# Shaping a nanobody against a Gorganvirus head-tail joining protein

The site on this Gorganvirus head-tail joining protein posed a mixed chemical problem. Greasy side chains lay among acidic and polar groups, so a binder had to cover hydrocarbon while satisfying nearby hydrogen-bonding partners.

Target sequence: MSRKLSVLNGVTKAIAKTGELLTITRTTTVSDPDKPTLPGQTVVKSFDAMGYIYPKTFWDAGNSQVVSITMVIIDSTQCEFVTQPGDVITDGRGQSFKLLEAQHPRLEGDDMVYIHQVASV

Starting nanobody, the first lead: DVQLQASGGGSVQAGGSLRLSCVASQNLSSKYLLGWYRQVPGSQRERVALIHGSPTRYAGSVEGRFTISRDNAKNSIYLQMNNLKPEDSAVYYCRAYYRNSYWGQGTQVTVSS

The predicted pose of the binder on its target:
Amino acid sequence: MSRKLSVLNGVTKAIAKTGELLTITRTTTVSDPDKPTLPGQTVVKSFDAMGYIYPKTFWDAGNSQVVSITMVIIDSTQCEFVTQPGDVITDGRGQSFKLLEAQHPRLEGDDMVYIHQVASV
Amino acid sequence: DVQLQASGGGSVQAGGSLRLSCVASQNLSSKYLLGWYRQVPGSQRERVALIHGSPTRYAGSVEGRFTISRDNAKNSIYLQMNNLKPEDSAVYYCRAYYRNSYWGQGTQVTVSS
């Protein structure tokens, strides 16, 4: 069994144990390039995947305080497209978060999970 | 390749119940995101119910009336549909997702008023 497959299975089991089903939504506007003055059409794509929303904290010794940001880790094996900044996740309670810059672990150049900082919508 | 066979559709009067079944050609382990979707002609296929291990999620229009479940020993997922309404009429598709989508062939549900 390859190391990638073994690590990925371990990560997906951990998210399944501690995570929740999230809905990931991407909204785009598609315009007809031959008719640029017409309003674009909105295309909405979405899928569901297991993920885990968690705080990430740092001790800021310079200011003697804890700094906290909100993160999400998403099981990449359930993603129909690669997540990107601007995508919106919605949890089971209907709370939404906008994905910010991607941060994901690399193992031999492959993504095992998608990790983003998020902001409340 | 995972092959899925959906069954259990039929005609029923409003307020009735149906149970859909979907049998997979291989074990549907906890890594698969499993679900039921439905489609009426001229519309996009819409999500009805999802299960991944224990967590479940339902479309708002079916919550409290439909229950998704799985039986790993039988390689099967089920959709128990109670208190059916005419707007539940559609072709129902089961789906298994792990890196790729695998779809069942669909089973027709018709609810008459």

Structures and binding effects alike came from computation, not measurement, and may be mistaken. Numbering runs sequentially along each chain, without an antibody scheme. Replacements were always in the binder, and their contact partners belonged to the target.

## Design 1

Arg57→Ser, Arg95→Gly and Tyr98→Phe came together. Arg57, in CDR2, had hydrogen-bonded to target Thr23 and the backbones of Leu21, Thr90 and Asp91. In CDR3, Arg95 had paired with target Glu80, and Tyr98 had touched Thr77. This variant of the current lead was a far weaker predicted binder. No reliable pose emerged, perhaps because both arginines' polar contacts were gone.

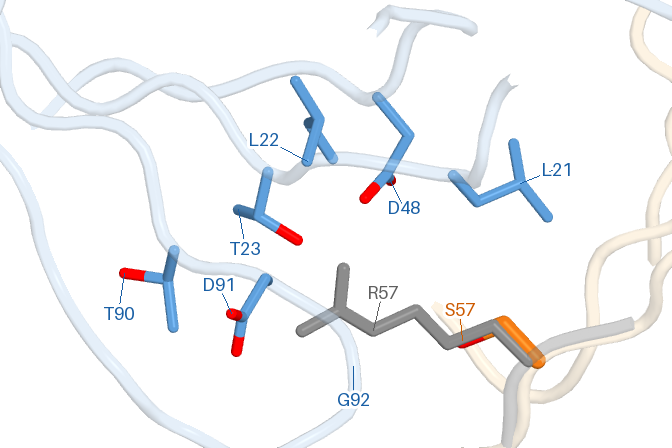
Arg57→Ser overlaid on the earlier pose near target Leu21, Thr23 and Asp91, with the old side chain gray, the new orange and the target blue. Each close-up shows one of several predicted models, with close polar atoms joined by dashes; the discussion ignores those that don't recur across predictions.

## Design 2

Arg57→Thr shortened the same arginine, while Tyr97→His altered a CDR3 ring lying against target Gln78, Cys79 and Glu80. Predicted binding was weaker than the current lead's. The placement was uncertain, and either replacement could have been responsible.

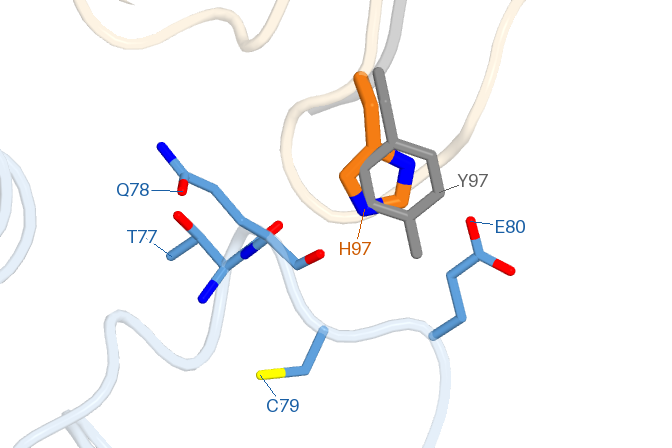
Tyr97→His beside target Thr77 through Glu80.

## Design 3

Tyr97→Phe alone removed the hydroxyl from a residue hydrogen-bonded to target Cys79's backbone. The binder roughly matched the current lead in prediction and was not kept. Phenylalanine lost that bond but covered target Thr77 through Glu80, suggesting that the hydroxyl was dispensable.

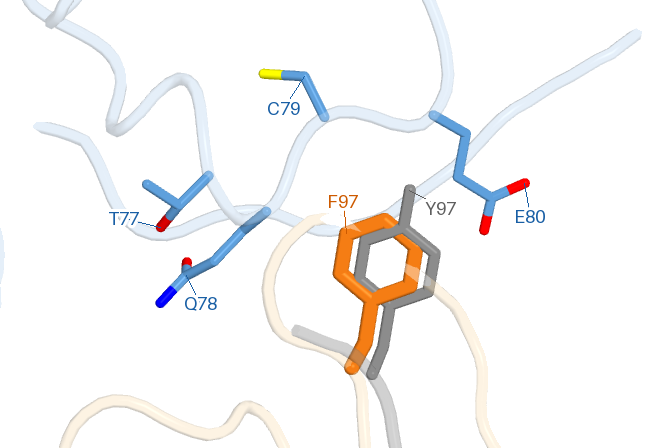
Tyr97→Phe beside target Thr77 through Glu80.

## Design 4

Leu33→Ala trimmed a CDR1 contact with target Asp48 and Gln78, and Pro55→Tyr enlarged a CDR2 contact with Met50. Against the current lead, computed binding ranked far lower. Without a dependable pose, lost packing could not be distinguished from crowding.

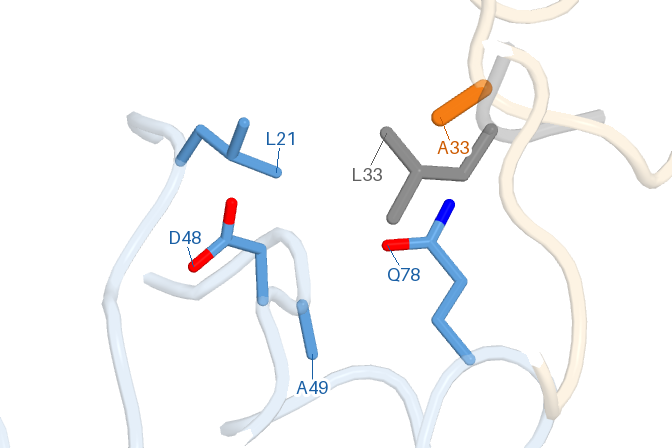
Leu33→Ala near target Leu21, Asp48 and Gln78.

## Design 5

Arg57→Gly, Arg95→Tyr and Arg99→Trp replaced arginines that had engaged target Thr23, Glu80 and Thr77, respectively. The variant was expected to bind far more weakly than the current lead. It had no convincing pose; shedding so much positive charge plausibly suited this acidic site poorly.

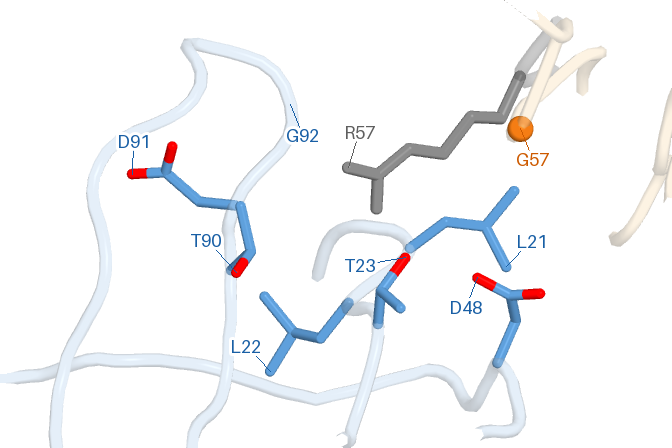
Arg57→Gly overlaid on the earlier pose near target Leu21, Thr23 and Asp91.

## Design 6

Pro55→Lys and Thr56→Asn accompanied Tyr97→Phe. Proline had touched target Met50, threonine had grazed Leu21, and tyrosine had covered Gln78 through Glu80. Modelled binding was far stronger, and this design became the current lead.

Lys55 kept the Met50 contact and hydrogen-bonded to target Gly19's backbone, Asn56 stayed peripheral, and binder Leu33 reached target Leu21. Since Phe97 alone had been neutral, the CDR2 pair probably contributed. Lysine offered both a hydrocarbon stem for packing and an amine for bonding.

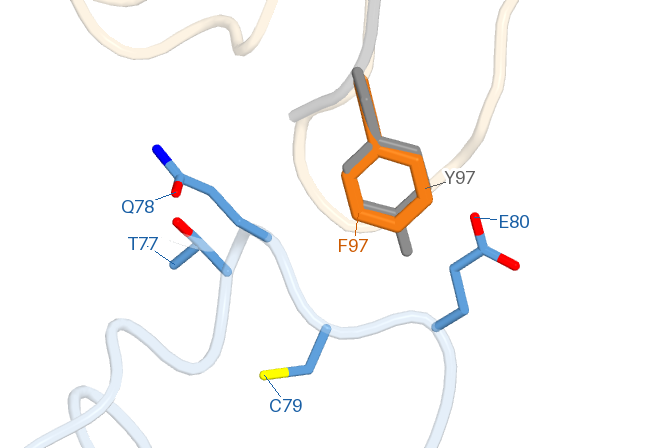
Tyr97→Phe against target Thr77 through Glu80.

## Design 7

Leu33→Phe, Phe97→Asp and Arg99→Met altered contacts with target Leu21, the Thr77–Glu80 stretch and Thr77, respectively. The binder was predicted to underperform the current lead badly. No trustworthy pose resulted, though aspartate beside target Glu80 could have been repelled.

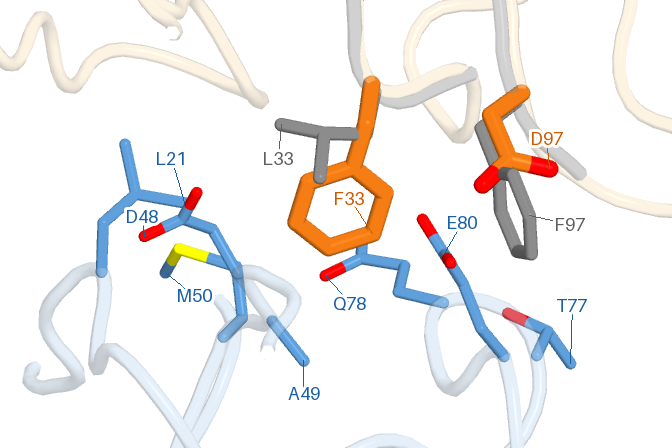
Phe97→Asp and Leu33→Phe overlaid on the earlier pose near target Leu21, Gln78 and Glu80.

## Design 8

His52→Tyr changed a CDR2 residue that had touched target Met50 and hydrogen-bonded to Gln78. The variant ranked higher for predicted binding and became the current lead. Tyrosine gave up that bond but covered target Ala16 as well as Met50, so broader nonpolar contact likely explained the gain.

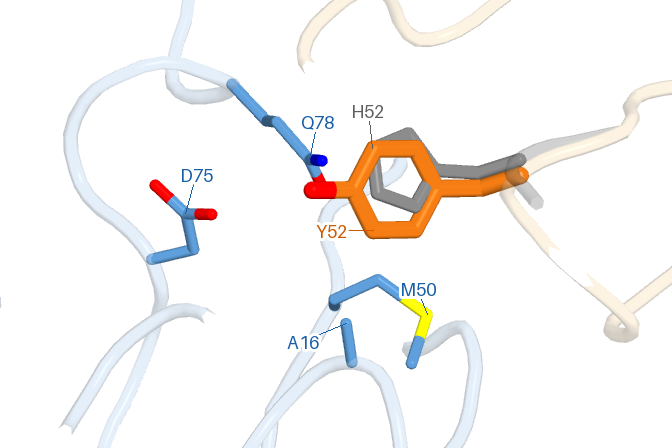
His52→Tyr among target Ala16, Met50 and Gln78.

## Design 9

Leu50→Phe and Tyr98→Leu replaced binder residues resting on target Leu21 and Asp48, and on Thr77, respectively. This was a far weaker computed binder than the current lead. With its pose unresolved, the cause remained unclear.

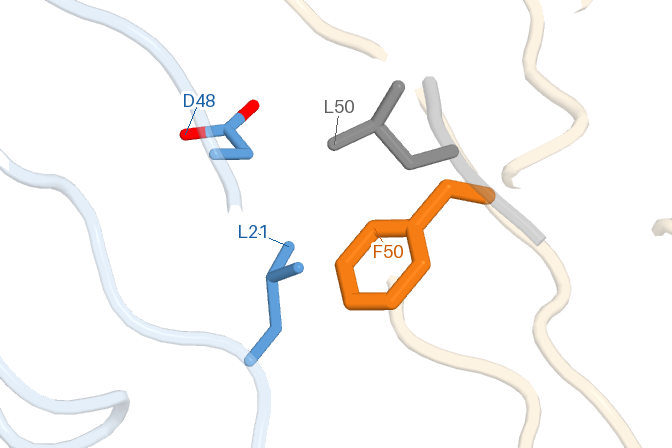
Leu50→Phe near target Leu21 and Asp48.

## Design 10

Leu33→Asn put an amide where leucine had met target Leu21 and Gln78. Predicted binding fell far below the current lead's. Asparagine hydrogen-bonded to target Asp48's backbone, and binder Tyr52 to Gln78, but these bonds apparently could not repay the lost packing.

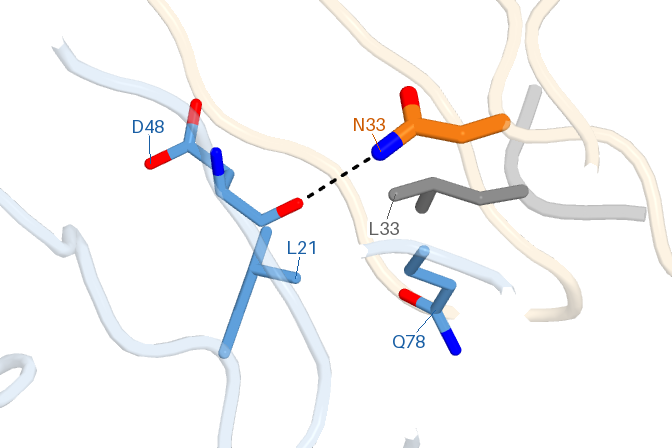
Leu33→Asn among target Leu21, Asp48 and Gln78.

## Design 11

Leu50→Asn came with Arg99→Tyr. Leucine had lain against target Leu21 and Asp48, while arginine had touched Thr77 and bonded to it backbone to backbone. The binder was predicted to outbind the current lead, and succeeded it.

Asn50 hydrogen-bonded to target Asp48, plausibly a better partner for a carboxylate than leucine. Tyr99 preserved both Thr77 contacts. Neither replacement was tested alone, so the credit could not be divided.

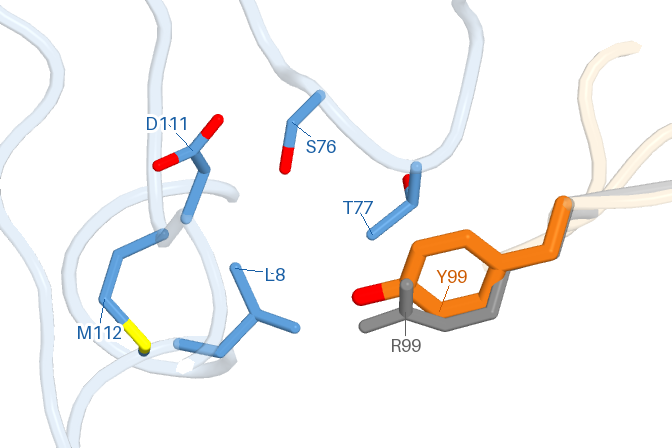
Arg99→Tyr near target Leu8, Ser76 and Thr77.

## Design 12

Lys55→Arg and Phe97→Val changed the contacts with target Gly19 and Met50, and with Thr77 through Glu80. Against the current lead, modelled binding ranked lower. Arginine added contacts with target Lys17's backbone and Leu21, but valine reached only Gln78, making the missing ring the likelier cause.

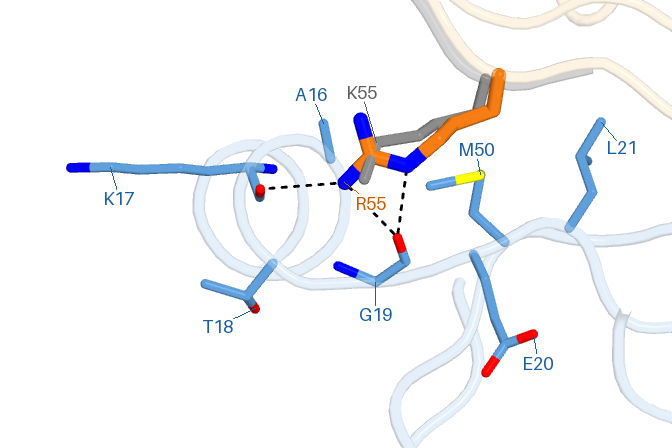
Lys55→Arg near target Lys17, Gly19, Leu21 and Met50.

## Design 13

Asn56→Arg lengthened a residue that had only brushed target Leu21. The variant was predicted to be about as effective as the current lead, which stayed. Although binder Lys55 now touched target Leu21, arginine itself remained marginal, suggesting that this position contributed little directly.

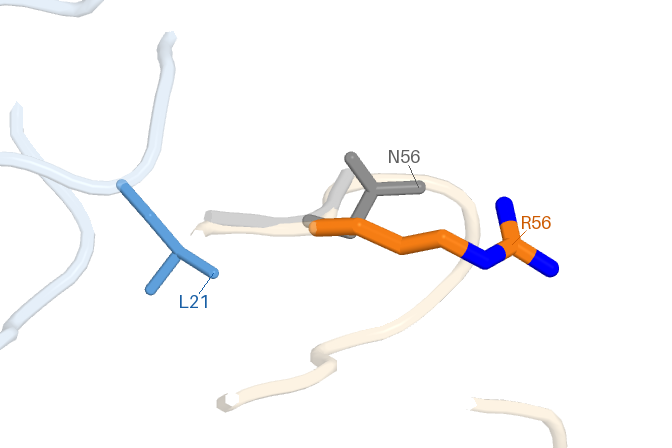
Asn56→Arg near target Leu21.

## Design 14

Leu33→Trp, Lys55→Gln and Arg57→Ser replaced residues that had engaged target Leu21 and Gln78, Gly19 and Met50, and Thr23 and Asp91, respectively. Computed binding was far weaker than the current lead's. No credible pose formed, and both added bulk and lost charge were possible causes.

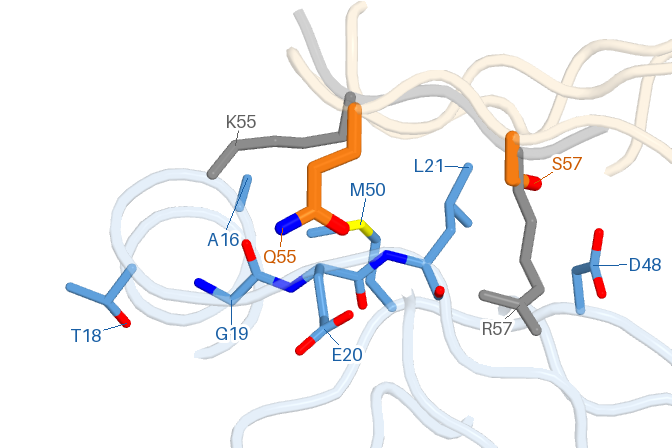
Arg57→Ser and Lys55→Gln overlaid on the earlier pose near target Gly19, Leu21 and Met50.

## Design 15

Leu33→Ile moved the branch point of the side chain touching target Leu21 and Gln78. The binder underperformed the current lead in prediction. Isoleucine kept only Gln78, binder Tyr52 lost target Gln78, and Phe97 lost target Thr77. Framework Arg47 gained contacts with target Thr23 and Asp48, evidently too little compensation. Shape seemed to matter alongside greasiness.

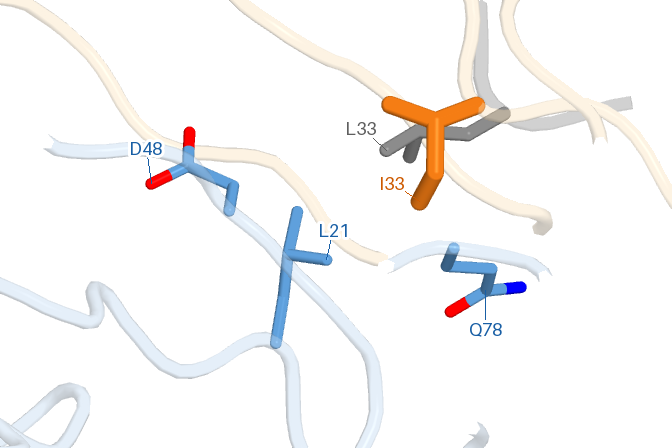
Leu33→Ile among target Leu21, Asp48 and Gln78.

## Design 16

Arg57→Lys exchanged the cation that had touched target Leu21 and bonded to Thr23 and Asp91's backbone. Predicted binding ranked about level with the current lead, which was retained. Lysine kept the Leu21 and Thr23 contacts and bonded to the backbones of target Leu21 and Thr90, so either long, positive donor appeared adequate.

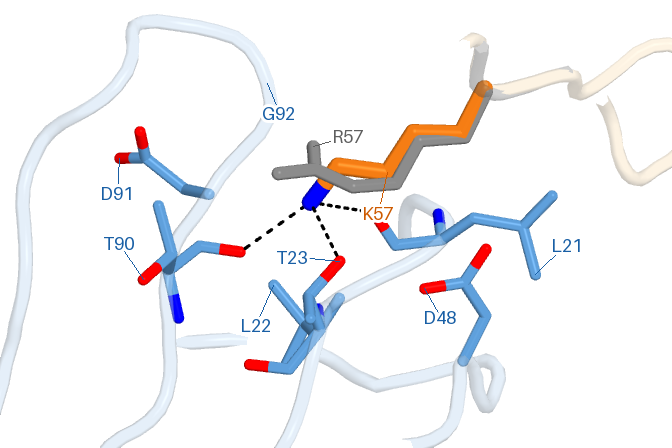
Arg57→Lys near target Leu21, Thr23, Thr90 and Asp91.

## Design 17

Lys55→Ile and Arg57→Gln neutralized the residues bonded to target Gly19, and to Thr23 and Asp91. This variant of the current lead was a far weaker modelled binder. Both new residues touched target Leu21, and isoleucine kept Met50, but their positions' hydrogen bonds vanished and binder Leu33 lost target Leu21. Packing alone seemed insufficient here.

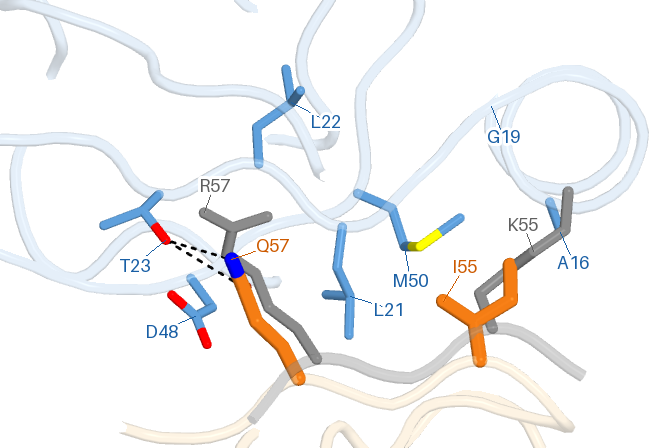
Arg57→Gln and Lys55→Ile near target Gly19, Leu21, Thr23 and Met50.

## Design 18

Lys31→Phe changed a CDR1 residue without a steady partner, while Arg57→Tyr and Tyr98→Asn altered contacts with target Thr23 and Asp91, and with Thr77. Expected binding was far weaker than the current lead's. The pose was unreliable, though losing the cation at binder position 57 again accompanied a decline.

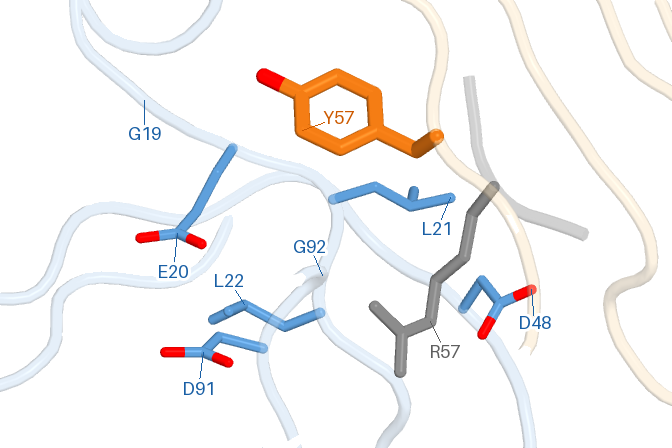
Arg57→Tyr near target Leu21, Asp48 and Asp91.

## What the predictions favored

Design 11 was the best overall, with a confidently modelled interface and far stronger predicted binding than the start. It carried Leu50→Asn, His52→Tyr, Pro55→Lys, Thr56→Asn, Tyr97→Phe and Arg99→Tyr.

Final sequence: DVQLQASGGGSVQAGGSLRLSCVASQNLSSKYLLGWYRQVPGSQRERVANIYGSKNRYAGSVEGRFTISRDNAKNSIYLQMNNLKPEDSAVYYCRAFYYNSYWGQGTQVTVSS

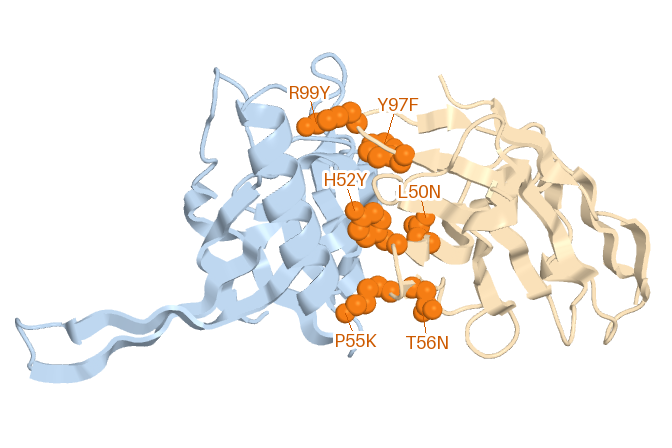
The final complex, with the target pale blue, the binder pale orange and side chains differing from the start as orange spheres.

For packing, the predictions favored leucine at binder position 33 against target Leu21 and Gln78, tyrosine at 52 over Ala16 and Met50, and phenylalanine or tyrosine at 97 along Thr77 through Glu80. Binder Tyr98 and Tyr99 flanked target Thr77, the latter bonding through its backbone.

For polar contacts, they favored arginine or lysine at binder position 57, reaching target Thr23 and nearby backbone. With less direct evidence, they supported Lys55 facing target Gly19 and Asn50 facing Asp48. Binder Arg47 and Arg95 formed salt bridges with target Asp48 and Glu80, though neither was tested alone. Position 56 accepted asparagine or arginine.

The predictions argued against replacing Leu33, even with its isomer. Neutralizing position 57, shrinking the ring at 97, or replacing Arg95 or Tyr98 also looked best avoided, although those changes were seen only in combination with others.